Reshaping a minibinder's interface with NarL

The starting design is an 87-residue helical minibinder that lays its third and fourth helices against the target, the bacterial nitrate/nitrite response regulator NarL. Nothing here has been tested at the bench: the structures and every effect on binding come from a model.

Target sequence: MATRPGSIDELTPREMDVLRLLGQGLPNRQIAARLDINERTVKYHVSAILAKLEASNRTEAIMRAIERGLITLEG

Starting binder sequence: SPEDEEGELSEADRKIYRLLLRQMKINLDRFRRGARAGTITAEDADNAFVRVLRKNAGDDFIKRAGKLFLRAYRKLVKQIEAAVAAE

Predicted starting complex, target first:
Amino acid sequence: MATRPGSIDELTPREMDVLRLLGQGLPNRQIAARLDINERTVKYHVSAILAKLEASNRTEAIMRAIERGLITLEG
Amino acid sequence: SPEDEEGELSEADRKIYRLLLRQMKINLDRFRRGARAGTITAEDADNAFVRVLRKNAGDDFIKRAGKLFLRAYRKLVKQIEAAVAAE
């Protein structure tokens, strides 16, 4: 029981930063610039976000995040 | 079915829902043509639709109608991806 399960579904602080910028419609390059990380790292975070929100794409992830109260469309 | 559930939306939400579906079809059709020409990726199309969502939908619409819209969105995305793969 100590190995499980609610914490796996939580977004990390960095994933939350990326998610907020996804909600602004920013491409990975601009997210990377804003966070001072490389684009490959952004892609990795996006993949993790999609998995945790059970989404197939960014639009779906953003809508699920808004439904759950994680972000707003205003940013 | 999405058609039955659309009828359960308020008039205001139904207008937003139909606007978003129309814009989604336009954006996905542009993606289909751009993907055939090699000029647009699926990520580009998805990012473009996020901006449409920001412009036309509020958080409250998404909380009320988001699940219904997502089912329609997924169906259309699958149809477009299949059409691109067949070309």

On the binder's third helix, Glu43, Asp46 and Asn47 gather around NarL's Arg58, while Val50, Arg51 and Arg54 meet the target's turn from Gly23 to Gly25. On the fourth, Ile62 and Leu70 cover NarL's Met63, Asp59 reaches its C-terminal tail, and Arg74 pairs with its Glu60. Each design below adds substitutions to the current lead, initially this starting binder.

The first design, Val50His/Asp59Tyr/Lys67Tyr, is predicted to bind far more weakly than the current lead. It has no reliable placement on the target, so its contacts are unknown. In the lead, Val50 fits against NarL's Gly23, Gly25 and Ile62, where a polar ring may be hard to accommodate, but either tyrosine could also be responsible.

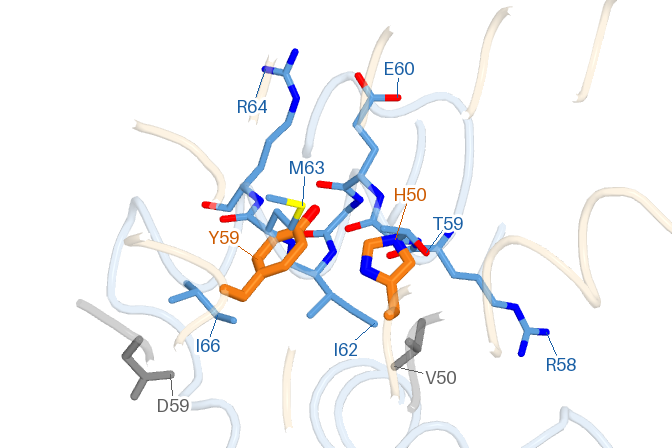
Val50His and Asp59Tyr laid onto the earlier pose near NarL's Ile62, Met63 and Ile66, with old side chains gray, new ones orange and target residues blue. The close-ups each come from a single predicted structure, whose polar contacts are dashed; only those that persist from model to model count as bonds in the text.

For Gln23Glu/Ile62Val, the computed result is rough parity with the current lead. Binder position 23 has no lasting contact with the target in either form. Valine, a carbon smaller than isoleucine, still rests on NarL's Met63 and Ile66, which probably explains the tolerance. The lead is unchanged.

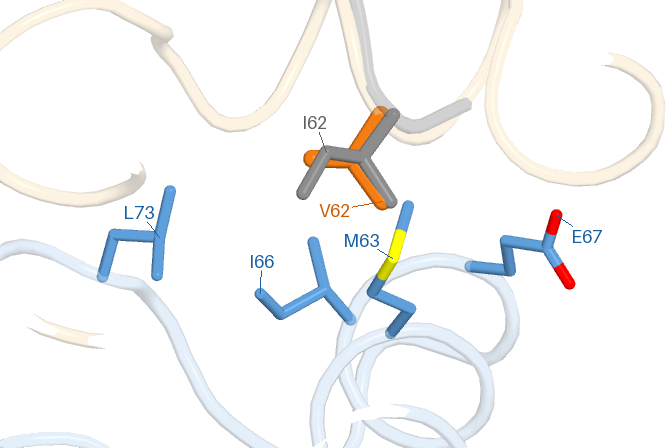
Ile62Val beside NarL's Met63 and Ile66.

Placed in the current lead, Asn47Asp/Asp59Ser/Lys63Arg appears favorable to predicted binding. Asp47 turns a hydrogen bond with NarL's Arg58 into a salt bridge and also touches the target's Gly25. Ser59 keeps the hydrogen bond to the backbone of NarL's Leu73 and adds hydrogen bonding to its Glu74, an acid that the old aspartate may have repelled. Arg63, like the lysine before it, only grazes the target. The credit cannot be divided, and all three substitutions carry forward.

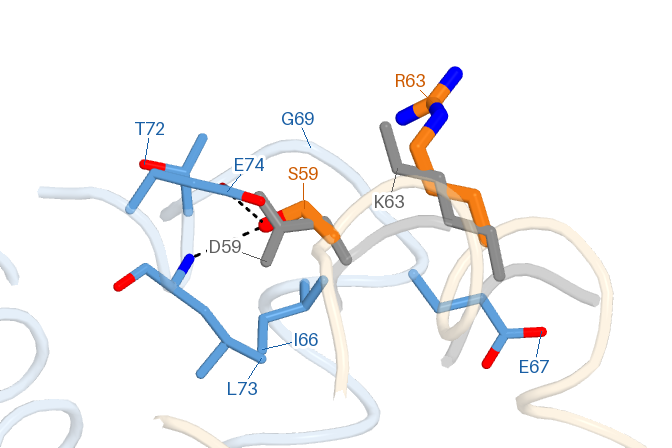
Asp59Ser and Lys63Arg near NarL's Ile66, Leu73 and Glu74.

With Asn27Thr/Glu43Asp, the binder is expected to bind more strongly than the current lead. Position 27 stays clear of the target. The shorter acid at 43 keeps the salt bridge to NarL's Arg58 and now lies against that side chain too, perhaps holding the charge pair with less flexibility. Both substitutions join the lead.

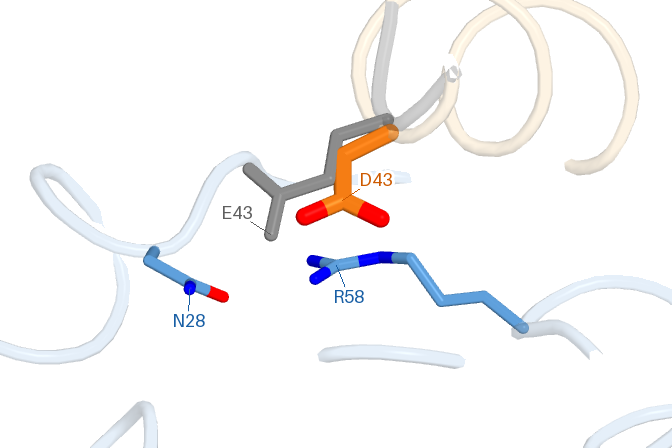
Glu43Asp with NarL's Asn28 and Arg58.

Modelled binding of the Tyr73Phe/Arg74Met design shows a loss relative to the current lead. Phe73 still touches NarL's Thr59 but lacks the hydroxyl that bonded to its Asn57. Uncharged Met74 gives up the salt bridge to the target's Glu60 and hardly reaches the surface. Either lost polar interaction could account for the decline.

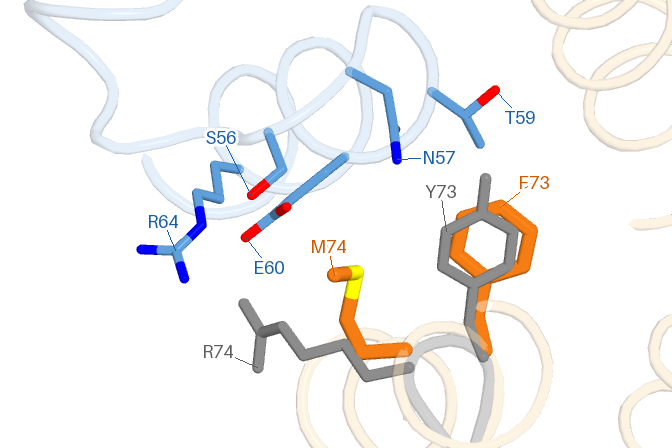
Tyr73Phe and Arg74Met near NarL's Asn57, Thr59 and Glu60.

Asp47Glu/Phe49Ile/Arg51His/Gly66Ser seems strongly unfavorable to predicted binding. Locally, much survives: Ile49 touches NarL's Thr59, His51 bonds to the backbone of its Gly25, and Ser66 adds a hydrogen bond to its Glu67. Glu47 retains the salt bridge to the target's Arg58 but shifts from Gly25 to Pro27, and the binder's Asp43 loses Arg58 altogether. The longer acid may disturb the arrangement around that arginine.

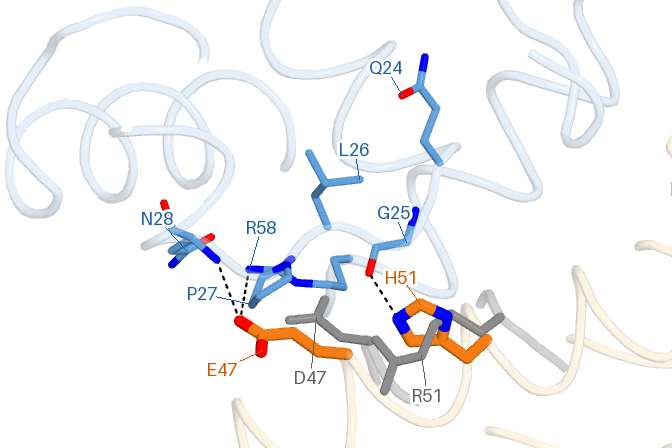
Asp47Glu and Arg51His near NarL's Gly25, Pro27 and Arg58.

The Asp47Gln/Leu53Ile design is computed to bind much more weakly than the current lead. Neutral Gln47 loses the salt bridge to NarL's Arg58 and rests on its Pro27. The binder's Asp46 now pairs with that arginine, and Ile53 makes firmer contact with the target's Met63 than leucine did, yet these gains apparently do not compensate.

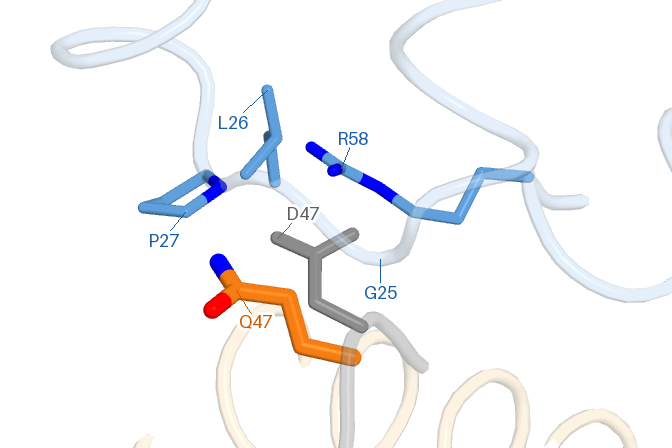
Asp47Gln near NarL's Gly25, Pro27 and Arg58.

For Glu6Leu/Arg74Lys, predicted binding comes out about level with the current lead. Position 6, on the binder's first helix, does not engage the target. Lys74 preserves the salt bridge to NarL's Glu60, along with the potentially repulsive approach to its Arg64, so either positive side chain seems to serve here. Neither substitution is kept.

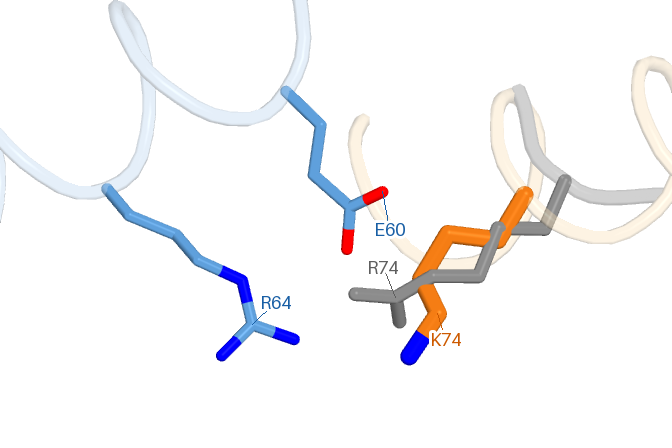
Arg74Lys with NarL's Glu60 and Arg64.

In the model, Glu6Leu/Asp47Asn/Ser59Ala/Ala72Gln is highly unfavorable to binding. Binder positions 6 and 72 remain off the interface. Asn47 reduces the salt bridge with NarL's Arg58 to a neutral hydrogen bond, and Ala59, lacking a hydroxyl, loses the bonds to the target's Leu73 and Glu74. Weakening polar anchors on both helices at once is a plausible cause.

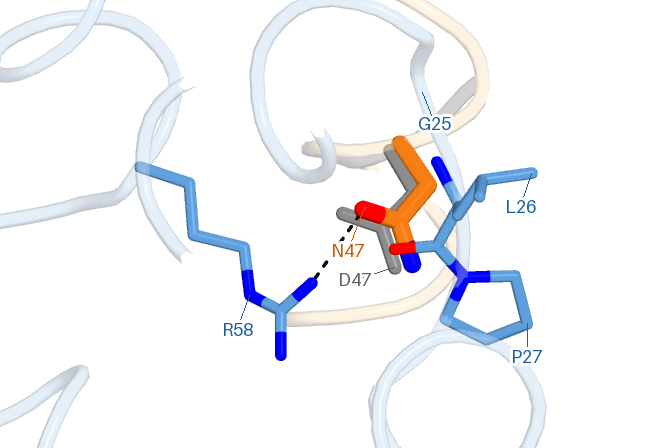
Asp47Asn near NarL's Gly25 and Arg58.

Asp46Asn/Arg51Gln gives a binder predicted to bind more weakly than the current lead. Asn46 keeps the aspartate's contacts with NarL's Asn57, Arg58 and Thr59, but removes a negative charge beside that arginine. Gln51 leaves the target's Gly25 and bonds to the backbone of its Gln24. The loss could reflect the missing charge, the shifted contact or both.

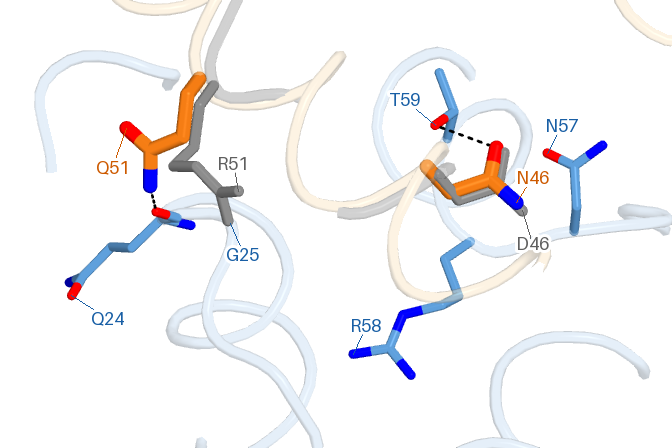
Asp46Asn and Arg51Gln near NarL's Gln24, Gly25, Arg58 and Thr59.

The computed result for Arg51Thr/Leu70Trp is a large loss against the current lead. No dependable bound arrangement emerges. Threonine is probably too short to reach the backbone of NarL's Gly25 as Arg51 does, and tryptophan may crowd the place where Leu70 meets the target's Glu60 and Met63.

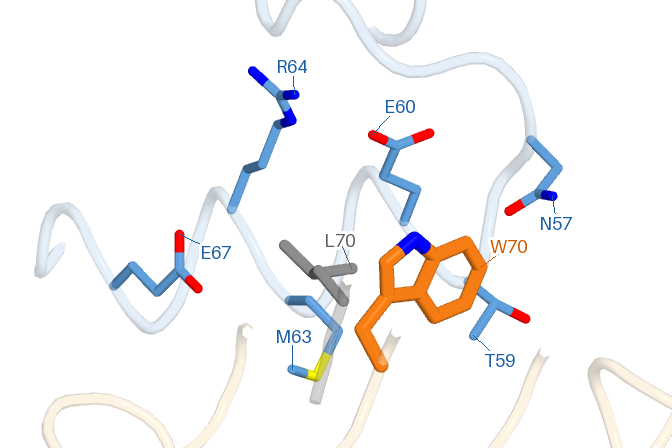
Leu70Trp near NarL's Glu60 and Met63.

Introducing Asp43Glu/Arg51Lys appears very unfavorable to modelled binding. Although both charges are conserved, Glu43 only brushes NarL's Arg58, without a salt bridge, and Lys51 touches the target's Gly25 without bonding to its backbone. These sites seem to depend on side-chain length and hydrogen-bond geometry as well as charge.

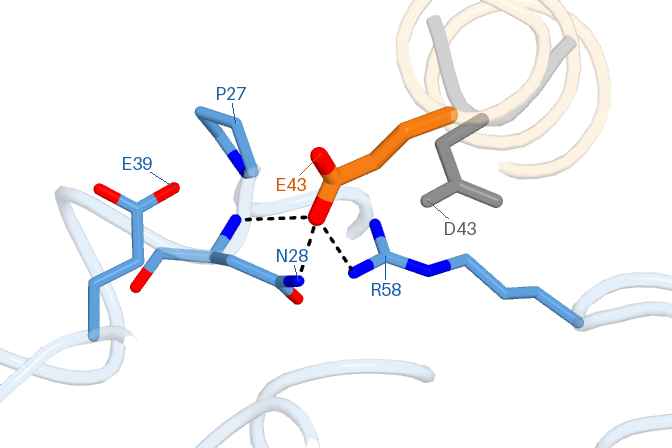
Asp43Glu near NarL's Asn28 and Arg58.

The Val50Leu/Lys67Arg binder is expected to bind far more weakly than the current lead. Leu50 meets NarL's Ile62 in place of Gly23 and Gly25, and the binder's Asp47 and Arg51 also lose Gly25. Arg67 lies against the target's Glu67 without the earlier backbone hydrogen bond. Glycines let a helix approach closely, so the larger leucine may be propping this one away from the turn.

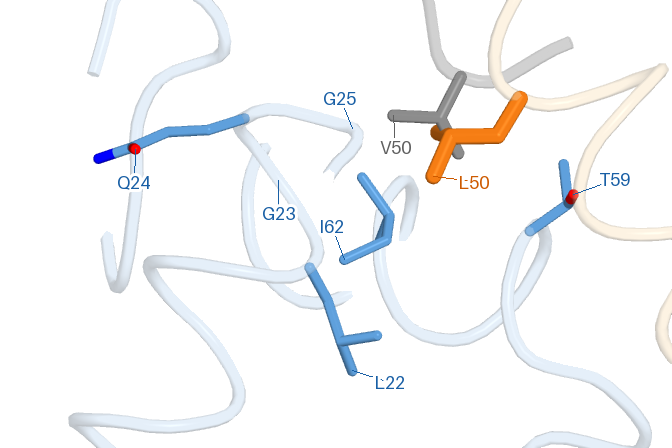
Val50Leu near NarL's Gly23, Gly25 and Ile62.

For Asp29Ala/Phe49Ile/Ile62Val/Ala72Arg, the prediction is a gain over the current lead. Binder positions 29 and 72 make no lasting contact, Ile49 lets go of NarL's Thr59, and Val62 stays on the target's Met63 and Ile66. Elsewhere, the binder's Asp46 exchanges its hydrogen bond to Thr59 for packing, and Arg74 settles against NarL's Asn57. These contacts do not clearly explain the gain. All four substitutions carry forward.

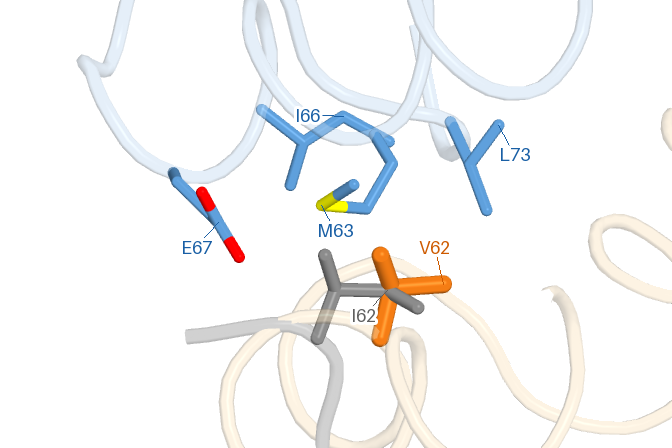
Ile62Val with NarL's Met63, Ile66 and Leu73.

Val50Glu/Arg74Lys seems severely unfavorable to predicted binding. The model cannot place this binder with confidence. Lysine at 74 was tolerated in an earlier lead, so suspicion falls on Glu50, which would press a larger, charged group against NarL's Gly23 and Gly25 with little access to water.

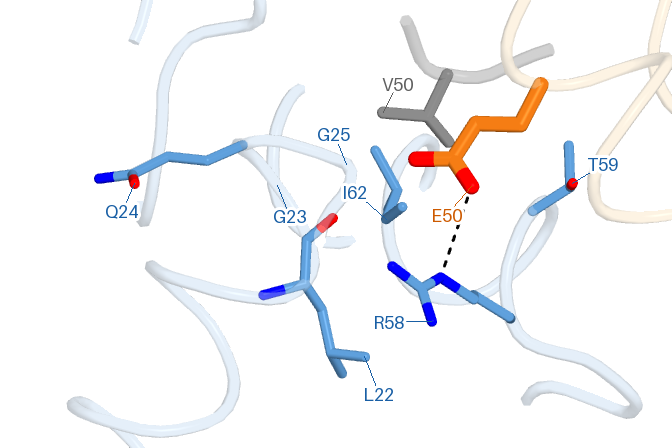
Val50Glu near NarL's Gly23, Gly25 and Ile62.

With Arg54Leu/Val62Asp/Arg74Trp, computed binding is far weaker than for the current lead. Again the bound position is uncertain. Leucine cannot supply Arg54's hydrogen bond to the backbone of NarL's Leu73, aspartate brings charge to the target's hydrophobic Met63 and Ile66, and tryptophan puts a bulky ring where Arg74 met its Asn57. Any of these could contribute.

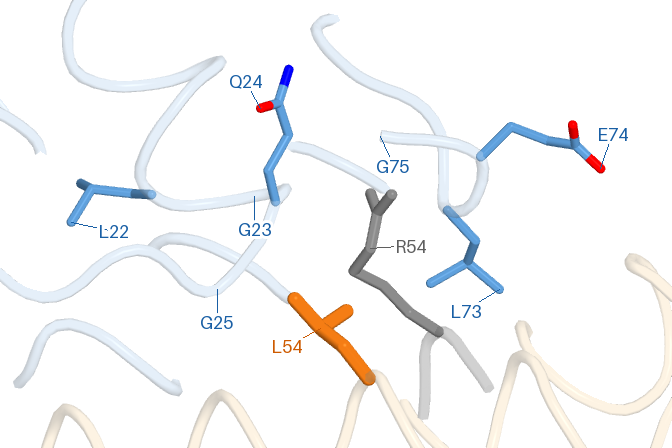
Arg54Leu near NarL's Gln24 and Leu73.

The Asp47Thr/Arg74Lys design registers a predicted loss relative to the current lead. Thr47 keeps contact with NarL's Gly25 but offers its Arg58 only a neutral hydrogen bond. Lys74 moves from the target's Asn57 to a salt bridge with its Glu60. As with asparagine and glutamine, the missing charge at binder position 47 is a likely cost.

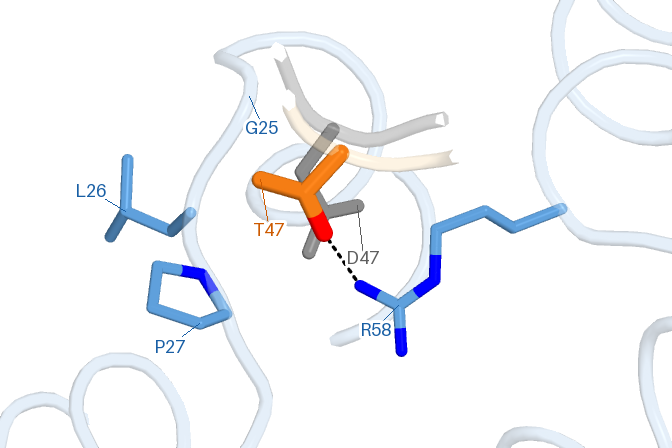
Asp47Thr near NarL's Gly25, Pro27 and Arg58.

Added to the current lead, Pro2Glu/Ala35Leu appears favorable to computed binding. These positions, on the binder's first and second helices, have no stable contact with the target before or after. The binder's Arg74 gains hydrogen bonds to NarL's Asn57 and Thr59, so the effect may be indirect, though the contacts do not show how it arises. Both substitutions are kept.

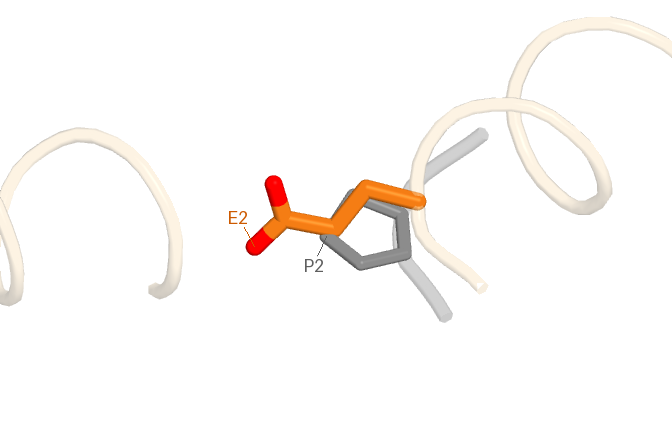
Pro2Glu, with no target residue close enough to be drawn.

The Val50Ile/Val62Pro/Arg63His/Arg74Ala design is predicted to bind more weakly than the current lead. Ile50 keeps NarL's Gly23 and Gly25 and extends to its Arg58, Thr59 and Ile62, while His63 stays on the target's Ile66. However, Pro62 loses NarL's Met63 and Ile66 and may distort the binder's helix, and Ala74 gives up the bonds to the target's Asn57 and Thr59. Those losses may outweigh whatever isoleucine offers.

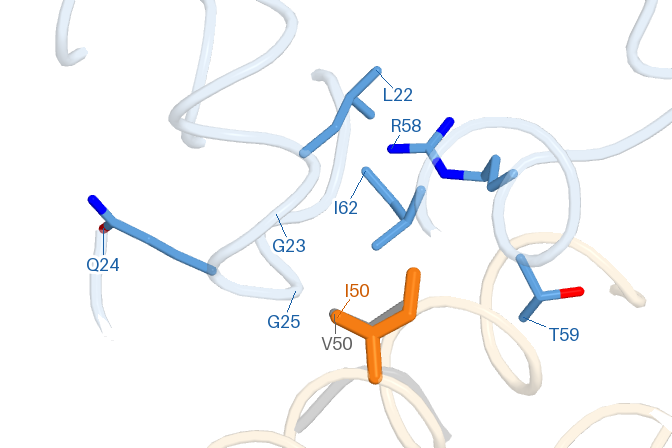
Val50Ile near NarL's Gly23, Gly25, Thr59 and Ile62.

The best design overall is therefore the lead that acquired Pro2Glu/Ala35Leu, and it also carries Asn27Thr/Asp29Ala/Glu43Asp/Asn47Asp/Phe49Ile/Asp59Ser/Ile62Val/Lys63Arg/Ala72Arg. It is predicted to bind far better than the starting design, with a confidently modelled interface.

Final binder sequence: SEEDEEGELSEADRKIYRLLLRQMKITLARFRRGLRAGTITADDADDAIVRVLRKNAGSDFVRRAGKLFLRRYRKLVKQIEAAVAAE

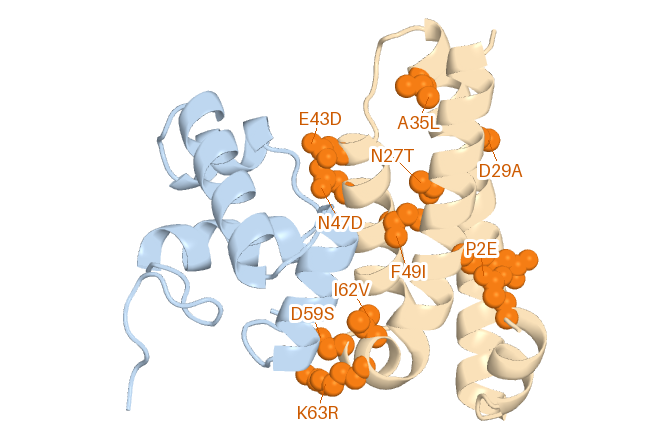
The final complex, with NarL pale blue, the binder pale orange and side chains that differ from the start shown as orange spheres.

Because substitutions always came in groups, the preferences at single positions are inferences. On the third helix, the predictions favor short acids at binder positions 43, 46 and 47 around NarL's Arg58, with Asp47 supplying the salt bridge. They favor a compact, nonpolar valine at 50 against the target's Gly23 and Gly25, with isoleucine an open question, and arginines at 51 and 54 to reach the backbone of its Gly25 and Leu73.

On the fourth helix, they favor serine at 59 for hydrogen bonding to NarL's tail, valine or isoleucine at 62 on its Met63 and Ile66, and leucine at 70 on its Thr59 and Met63. Position 74 suits a long, positive side chain that can reach the target's Asn57, Thr59 or Glu60.

The predictions argue against neutralizing or lengthening the acids around NarL's Arg58, replacing the binder's Arg51 even with lysine, burying charge at 50 or 62, putting proline at 62, and crowding 50 or 70 with bulky rings.